User: The target is a cysteine-rich CPCC domain-containing protein from Actinomycetes.

Target sequence: MSDVILRYPCVCCGHLTMNDGPGSYQICPVCFWQDDDVQLRWPDYSGGTNRPSLTEAQQNFQDYGACDEQSVEHVRRPEDDEPLDPSWRPVDSDRDRFEPKAVQLAAWPDDRTVLYWWRYRNTGFWRPAQ

Starting nanobody, numbered sequentially along the chain: QVQLQESGGGLVQPGGSLRLSCAASGFTVSKAVVSWVRQAPGEGREWVSTIRPGGGNTYYADSVEGRFTIARDNVKNTLYLLMDSLKSDDTAVYYCARASASGRRGGATYWGQGTQVTVSS

Predicted structure:
């Protein structure tokens, strides 16, 4: 068995590039998103370490391949061991529910991966859409 | 090897000012994404400010915008956080952090040991 390095999805581009779970402040080499779990918990919040909000950064990546324009010269293509997480999808405002922007209604979870909106059925942290 | 060491914290009255320093070795501050992050007792980590390579690449959390200034001294290879108009809510341990690219060849984010800032009346 090869050494298993747990990889986490980048919430901006969906590739398994992150070496640690949410809040690591690592920079995804594919889209240059910095892992700020405040911007994960509140995806429309633009006051975190990244200039755009998460939802804006996801759109920017689709449009020009980086989380923001200043990062375009710093990004690279994903490597073979950095596949897209097959369950990942961008935030969908019609489907996903979050706390009001920067309003903390619940305590921070010990396991921050429960904040991954696309996994809400497995974690139960986010309320399902009605 | 990458090392970061914070200093300049202390006790200050509301409305006061402090300058935090982060001496860096093992990398060039002007070529890295470097941040200040703070943590109050019983709280999660809160991002404060980031400086990226190049000009005009400073960013601040909404809670500190207009009061804090991030800067670097490329000769001393040192990051600074100039804090003005301090409030009790600014009480925390302040860390500097050098972001690393993740992925196969990426490393961990490097953190300093932190410096305590206490704002009390």
């Amino acid at each position: 068995m090869s050494d298993v390095i747990l990889r986490y999805p980048c919430v901006c581009c969906g590739h398994l590039t992150m070496n640690d779970g949410p809040g690591s402040y690592q920079i995804c080499p594919v889209c240059f998103w910095q892992d700020d779990d405040v911007q994960l918990r509140w995806p429309d919040y633009s006051g975190g370490t990244n200039r755009p909000s998460l939802t804006e950064a996801q759109q920017n990546f689709q449009d020009y391949g980086a989380c923001d324009e200043q990062s375009v010269e710093h990004v690279r293509r994903p490597e073979d061991d950095e596949p897209l997480d097959p369950s990942w999808r961008p935030v969908d405002s019609d489907r996903d529910r979050f706390e009001p922007k920067a309003v903390q209604l619940a305590a921070w979870p010990d396991d921050r991966t429960v904040l991954y909106w696309w996994r809400y059925r497995n974690t139960g942290f986010w309320r399902p859409a009605q | 090897q990458v090392q970061l060491q914070e200093s300049g914290g202390g006790l200050v009255q509301p409305g006061g000012s402090l300058r935090l320093s982060c001496a860096a070795s093992g990398f060039t501050v002007s070529k890295a994404v470097v941040s200040w992050v703070r943590q109050a007792p019983g709280e999660g980590r809160e991002w404060v400010s980031t400086i990226r390579p190049g000009g005009g690449n400073t960013y601040y959390a909404d809670s500190v915008e207009g009061r804090f200034t991030i800067a670097r001294d490329n000769v001393k290879n040192t990051l600074y956080l100039l804090m003005d108009s301090l409030k009790s809510d600014d009480t925390a341990v302040y860390y500097c952090a050098r972001a690393s690219a993740s992925g196969r060849r990426g490393g961990a984010t490097y953190w300093g040991q932190g410096t305590q800032v206490t704002v009390s009346s």

All structures and binding changes here are computed predictions, not laboratory measurements.

Which binds the target more strongly, S100G+S102R or the starting nanobody?

Advisor: The starting nanobody is predicted to bind more strongly and remains the running best. In its CDR3 loop, both serines pair backbone to backbone with target I27, and S102 also hydrogen-bonds to the backbone of target T17 and rests against M18 and Q26. The candidate has no reliable pose, and neither mutation can be blamed alone.

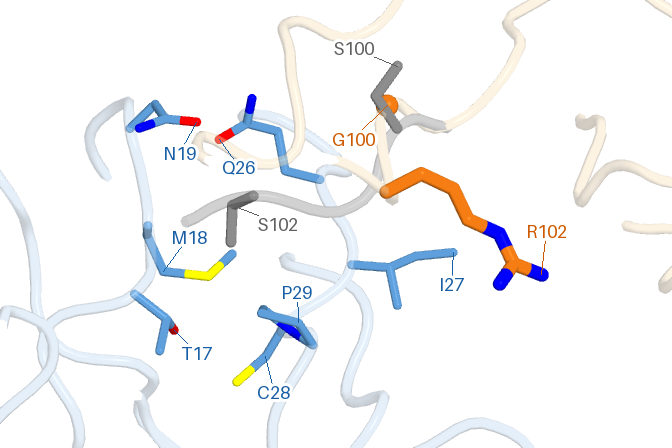
S100G+S102R on the earlier pose, with old side chains gray, new ones orange and target residues, including T17, Q26 and I27, blue. Here and below, any dashes link polar atoms that lie close in one sampled model; a bond that most other predictions lack is treated as absent in the text.

User: What does S102D do to the strength of the complex?

Advisor: Nothing notable is predicted, so it is not kept. D102 makes no steady contact, and neighbouring S100 and G103 lose their backbone bonds to the target. New contacts may compensate: binder A101 meets target P29 and F32, and binder R52 bonds to the backbone of target T49.

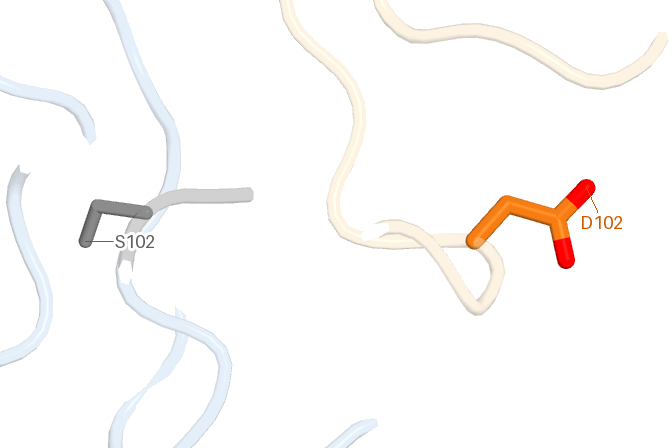
S102D on the new pose, with no target residue close enough to show.

User: Does R52I+S102K hurt or help binding?

Advisor: It hurts predicted binding. R52 in CDR2 only grazes target F32, whereas S102 lies against target T17, M18, Q26 and I27. A long, positive side chain may suit position 102 poorly, but neither lysine nor arginine appears there alone, and this candidate's placement is uncertain.

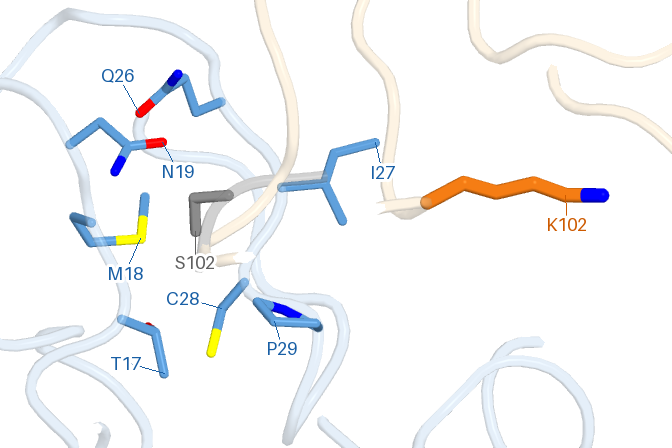
S102K on the earlier pose, beside target T17, M18, Q26 and I27.

User: Does G103I improve affinity?

Advisor: No, predicted affinity drops. G103 in CDR3 shares a backbone hydrogen bond with target T17, and no dependable pose emerges with isoleucine. Glycine may allow a loop shape that a branched residue resists.

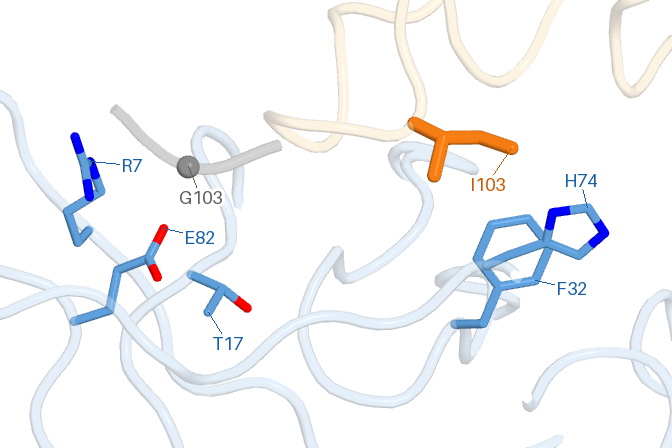
G103I on the earlier pose, near target R7, T17 and F32.

User: Explain what G106Q+T109L does to binding.

Advisor: It is predicted to impair binding. In CDR3, G106 brushes target N19 and T109 hydrogen-bonds to the backbone of target S24. The new contacts are unclear, but leucine has no hydroxyl for that bond, and glutamine could restrict the loop.

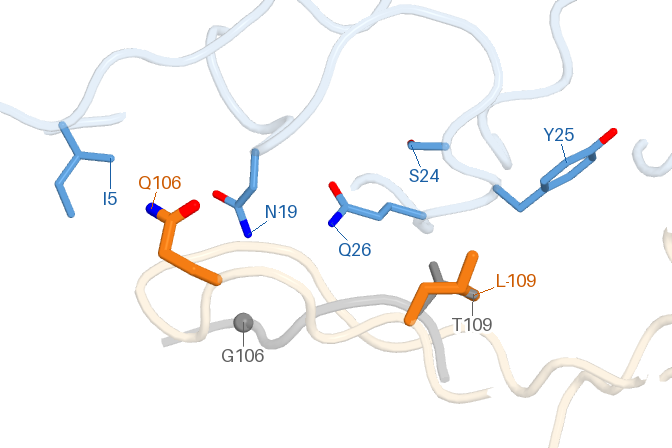
G106Q+T109L with target N19, S24, Y25 and Q26.

User: Does S102T+A108R give the target a stronger partner than the running best?

Advisor: Yes, a stronger partner is predicted, and this CDR3 pair becomes the running best. T102 keeps none of the serine's contacts steadily, and position 108 trades a faint touch on target Q26 for one on D20. Binder S100 and G103 lose their backbone bonds, while A101 settles against target I27 and F32, and binder T109 gains a bond to the backbone of target Y25. The benefit may come from the loop resettling, with neither mutation separately creditable.

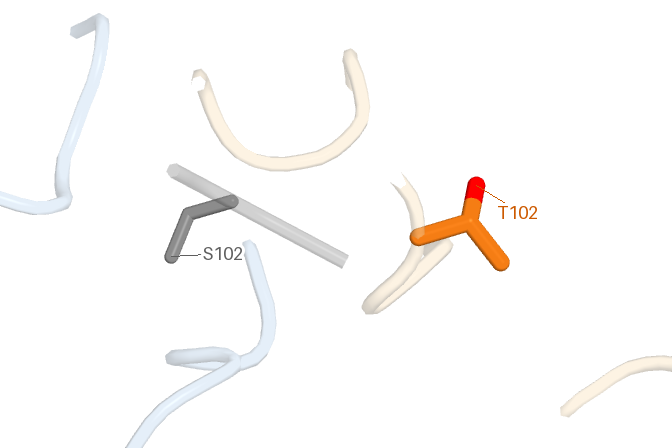
S102T on the new pose, with no target residue within drawing range.

User: Rank R52Y+G107S against the running best.

Advisor: The running best is expected to bind more strongly. Binder R52 skims target F32, T49, D68, Q70 and S71, and G107 in CDR3 skims target N19 and Q26. Such light contacts do not explain the loss, and the candidate cannot be placed reliably.

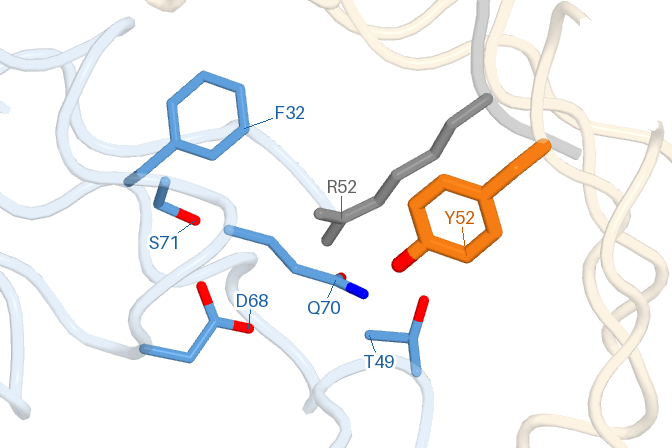
R52Y with target F32, T49, D68, Q70 and S71.

User: What does Y59F+R105Y do to the strength of the complex?

Advisor: It weakens the modelled complex. Y59 in CDR2 leans on target R51 and hydrogen-bonds to Q70, while R105 in CDR3 sits near the like charge of target R7. Losing the Y59 hydroxyl may outweigh any relief of repulsion, though there is no trustworthy pose to confirm it.

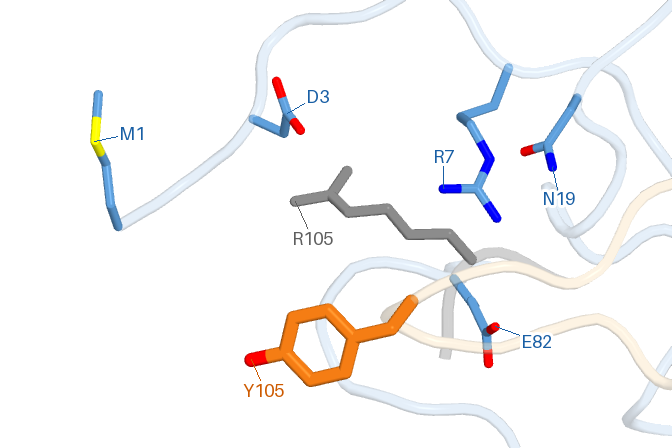
R105Y on the earlier pose, near target D3, R7 and N19.

User: Say whether R104Y+T109L hurts or helps.

Advisor: It hurts predicted binding badly. R104 in CDR3 forms a salt bridge with target D81, and binder T109 bonds to the backbone of target S24, Y25 and Q26. The pose is unresolved, but removing both the charge and the hydroxyl plausibly costs two polar anchors.

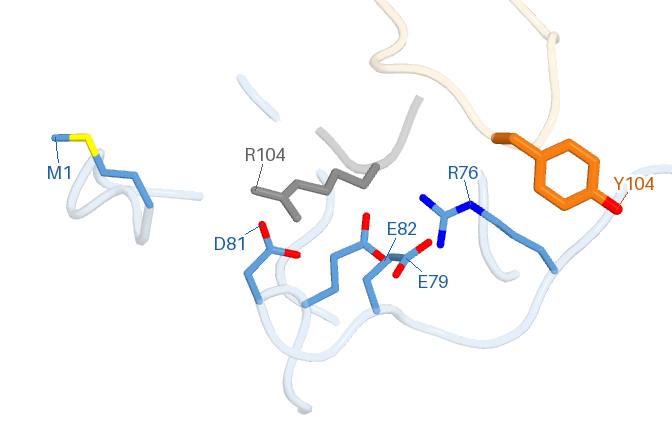
R104Y on the earlier pose, near target R76, E79, D81 and E82.

User: Tell me whether V33I improves affinity.

Advisor: Yes, predicted affinity improves greatly, and V33I joins the running best. This CDR1 residue rests on target I27 before and after, while binder T50 loses a hydrogen bond to target T49. The contacts do not explain so large a gain, though the extra carbon may fill the hydrophobic space more snugly.

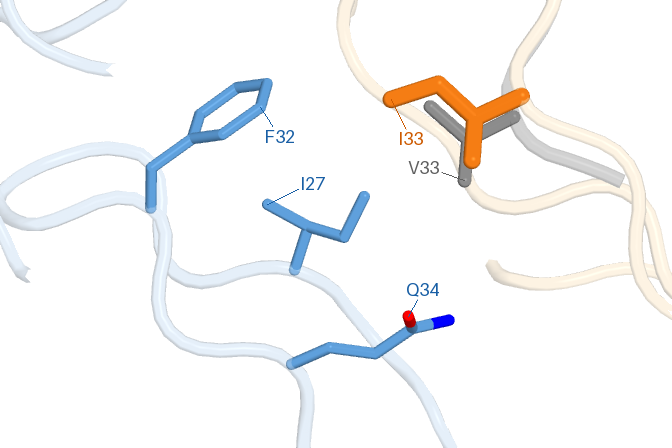
V33I with target I27, F32 and Q34.

User: Explain the effect of G106K on binding.

Advisor: It impairs computed binding. The binder's glycine lightly touches target N19, and lysine finds no lasting partner. Both candidates that replace G106 fare worse, suggesting that its flexibility or small size matters.

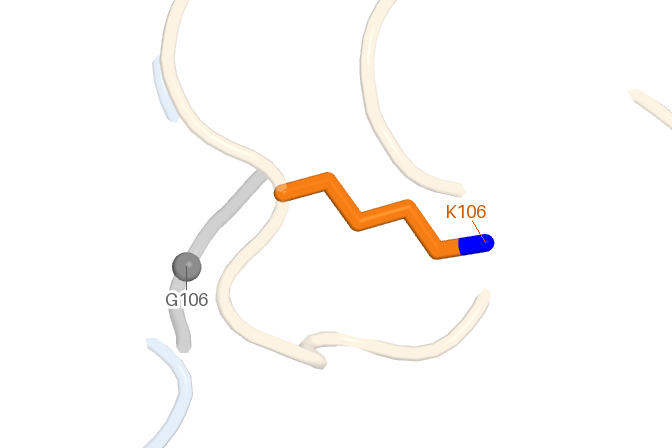
G106K on the new pose, with no target residue near enough to draw.

User: Does A99M make a stronger partner than the running best?

Advisor: No, it is predicted to make a far weaker one. A99, at the start of CDR3, sits against target I27, and the methionine candidate has no convincing pose. There may be too little room for a longer side chain, even a hydrophobic one.

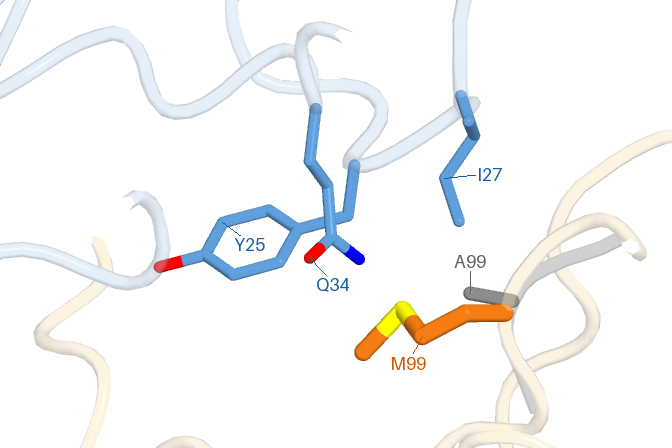
A99M on the earlier pose, beside target Y25, I27 and Q34.

User: Which binds more strongly, S100Y+R105W or the running best?

Advisor: The running best, according to the prediction. Binder position 100 goes from grazing target I27 to grazing Q26 and I27, and binder position 105 has no steady contact either way. The aromatic rings add bulk without real packing, though the contacts show no clear cause for the drop.

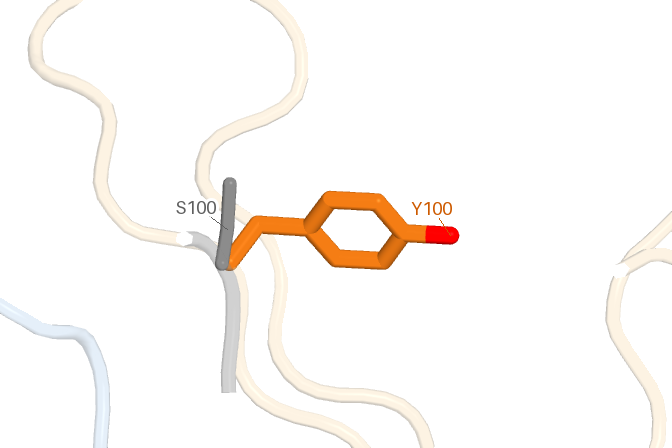
S100Y, with no target residue close enough to appear.

User: How does I33Q+A99K affect the strength of the complex?

Advisor: It weakens the predicted complex severely. Binder I33 and A99 both present hydrocarbon to target I27, and their replacements leave the pose undetermined. An amide and a charge probably suit this greasy patch poorly, though their effects cannot be separated.

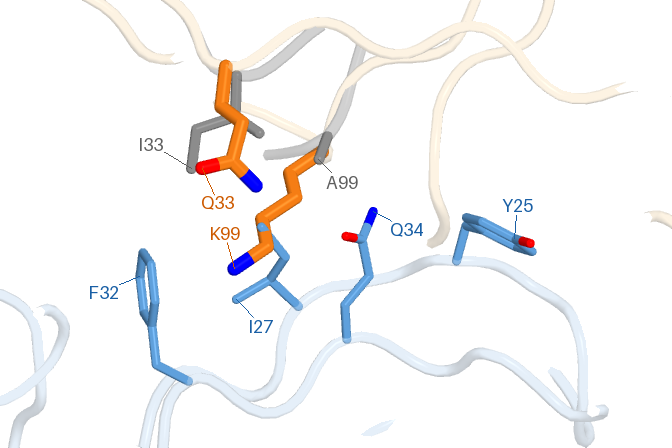
I33Q+A99K on the earlier pose, with target Y25, I27, F32 and Q34.

User: Does A101V+G107P hurt or help binding?

Advisor: It helps predicted binding, and both CDR3 mutations enter the running best. A101 has no steady contact in the preceding design, whereas V101 nestles against hydrophobic target I27, P29 and F32. P107 gives up glycine's backbone bond to target Q26 and only brushes N19 and Q26, while binder A99 eases away from target I27. Valine's packing and proline's stiffness could each contribute.

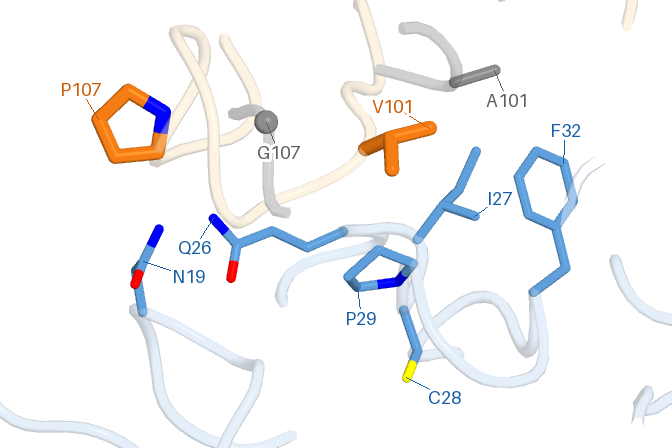
A101V+G107P with target N19, Q26, I27, P29 and F32.

User: Is affinity improved by A99H?

Advisor: No, predicted affinity drops sharply. A99 now only skims target Y25, I27 and Q34, while histidine presses on I27 and hydrogen-bonds to Q34 and the Y25 backbone. Binder T102, however, loses its packing against target Q26. As with methionine and lysine, crowding is a plausible cause, and extra contacts need not mean a better fit.

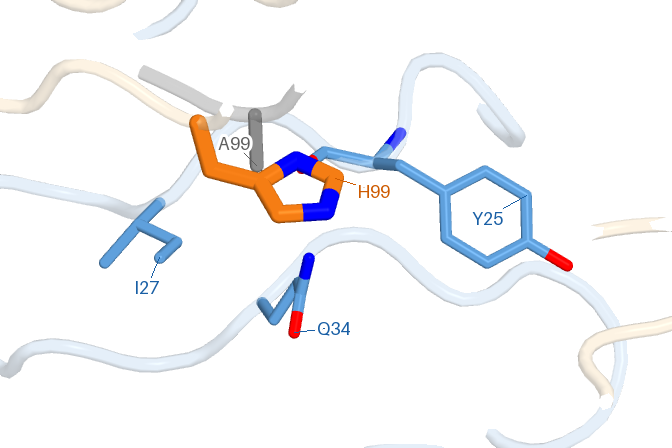
A99H with target Y25, I27 and Q34.

User: Explain what T109Y does to binding.

Advisor: It greatly impairs modelled binding. Binder T109 hydrogen-bonds to the backbone of target S24 and Q26, and the tyrosine candidate finds no reliable placement. Tyrosine has a hydroxyl too, but its ring probably carries it too far out. Together with both T109L candidates, this suggests a need for a short, polar side chain.

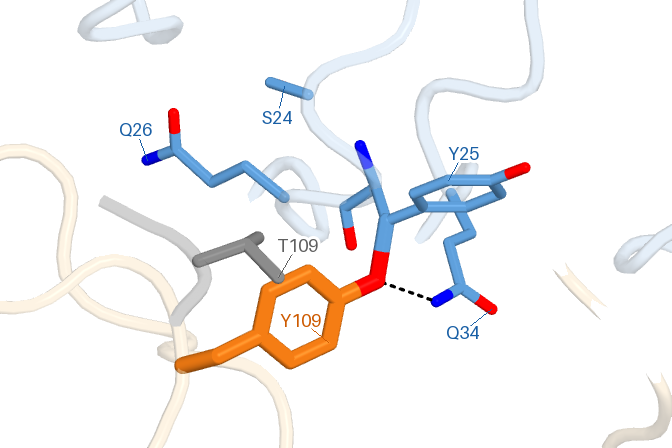
T109Y with target S24, Y25, Q26 and Q34.

User: Which design is best overall, and what does this target want from a binder?

Advisor: The best carries V33I+A101V+S102T+G107P+A108R and is predicted to bind far more strongly than the start, with a confidently modelled interface.

Its sequence: QVQLQESGGGLVQPGGSLRLSCAASGFTVSKAIVSWVRQAPGEGREWVSTIRPGGGNTYYADSVEGRFTIARDNVKNTLYLLMDSLKSDDTAVYYCARASVTGRRGPRTYWGQGTQVTVSS

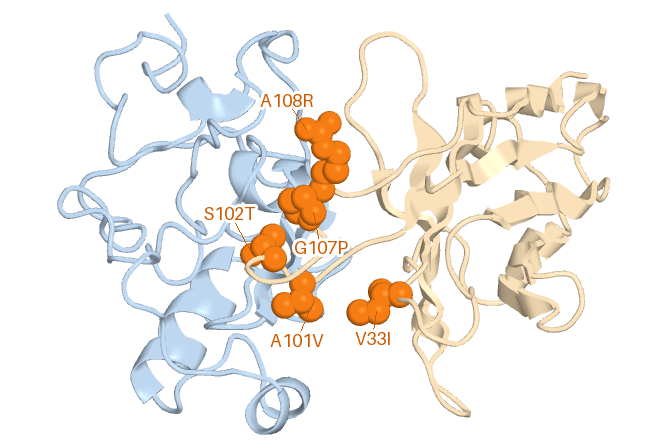
The whole final complex, with the target pale blue, the binder pale orange and side chains that differ from the start as orange spheres.

The predictions favor a binder that lays CDR3 along the target's Y25 to C28 strand. In the final model, binder S100 and T102 again pair with the backbone of target I27, and T102 also bonds to the backbone of target T17 and rests on Q26. Binder T109 supplies a short hydroxyl side chain to the backbone of target S24 and Q26.

Hydrophobic packing surrounds these bonds. The binder's framework residues V37, W47 and W111, never varied here, cover target Y25, with W47 also reaching target G48 and T49. Binder V101 covers target I27, P29 and F32. Isoleucine at binder position 33 gives the clearest single predicted gain, although it is not among the final model's main contacts.

The predictions favor keeping binder position 99 small, glycine at 103 and 106, and threonine at 109. Less certainly, because the evidence comes from paired mutations, they disfavor a polar residue at 33, long positive side chains at 102, aromatic bulk at 100 and 105, and the loss of R52, the Y59 hydroxyl or the R104 charge.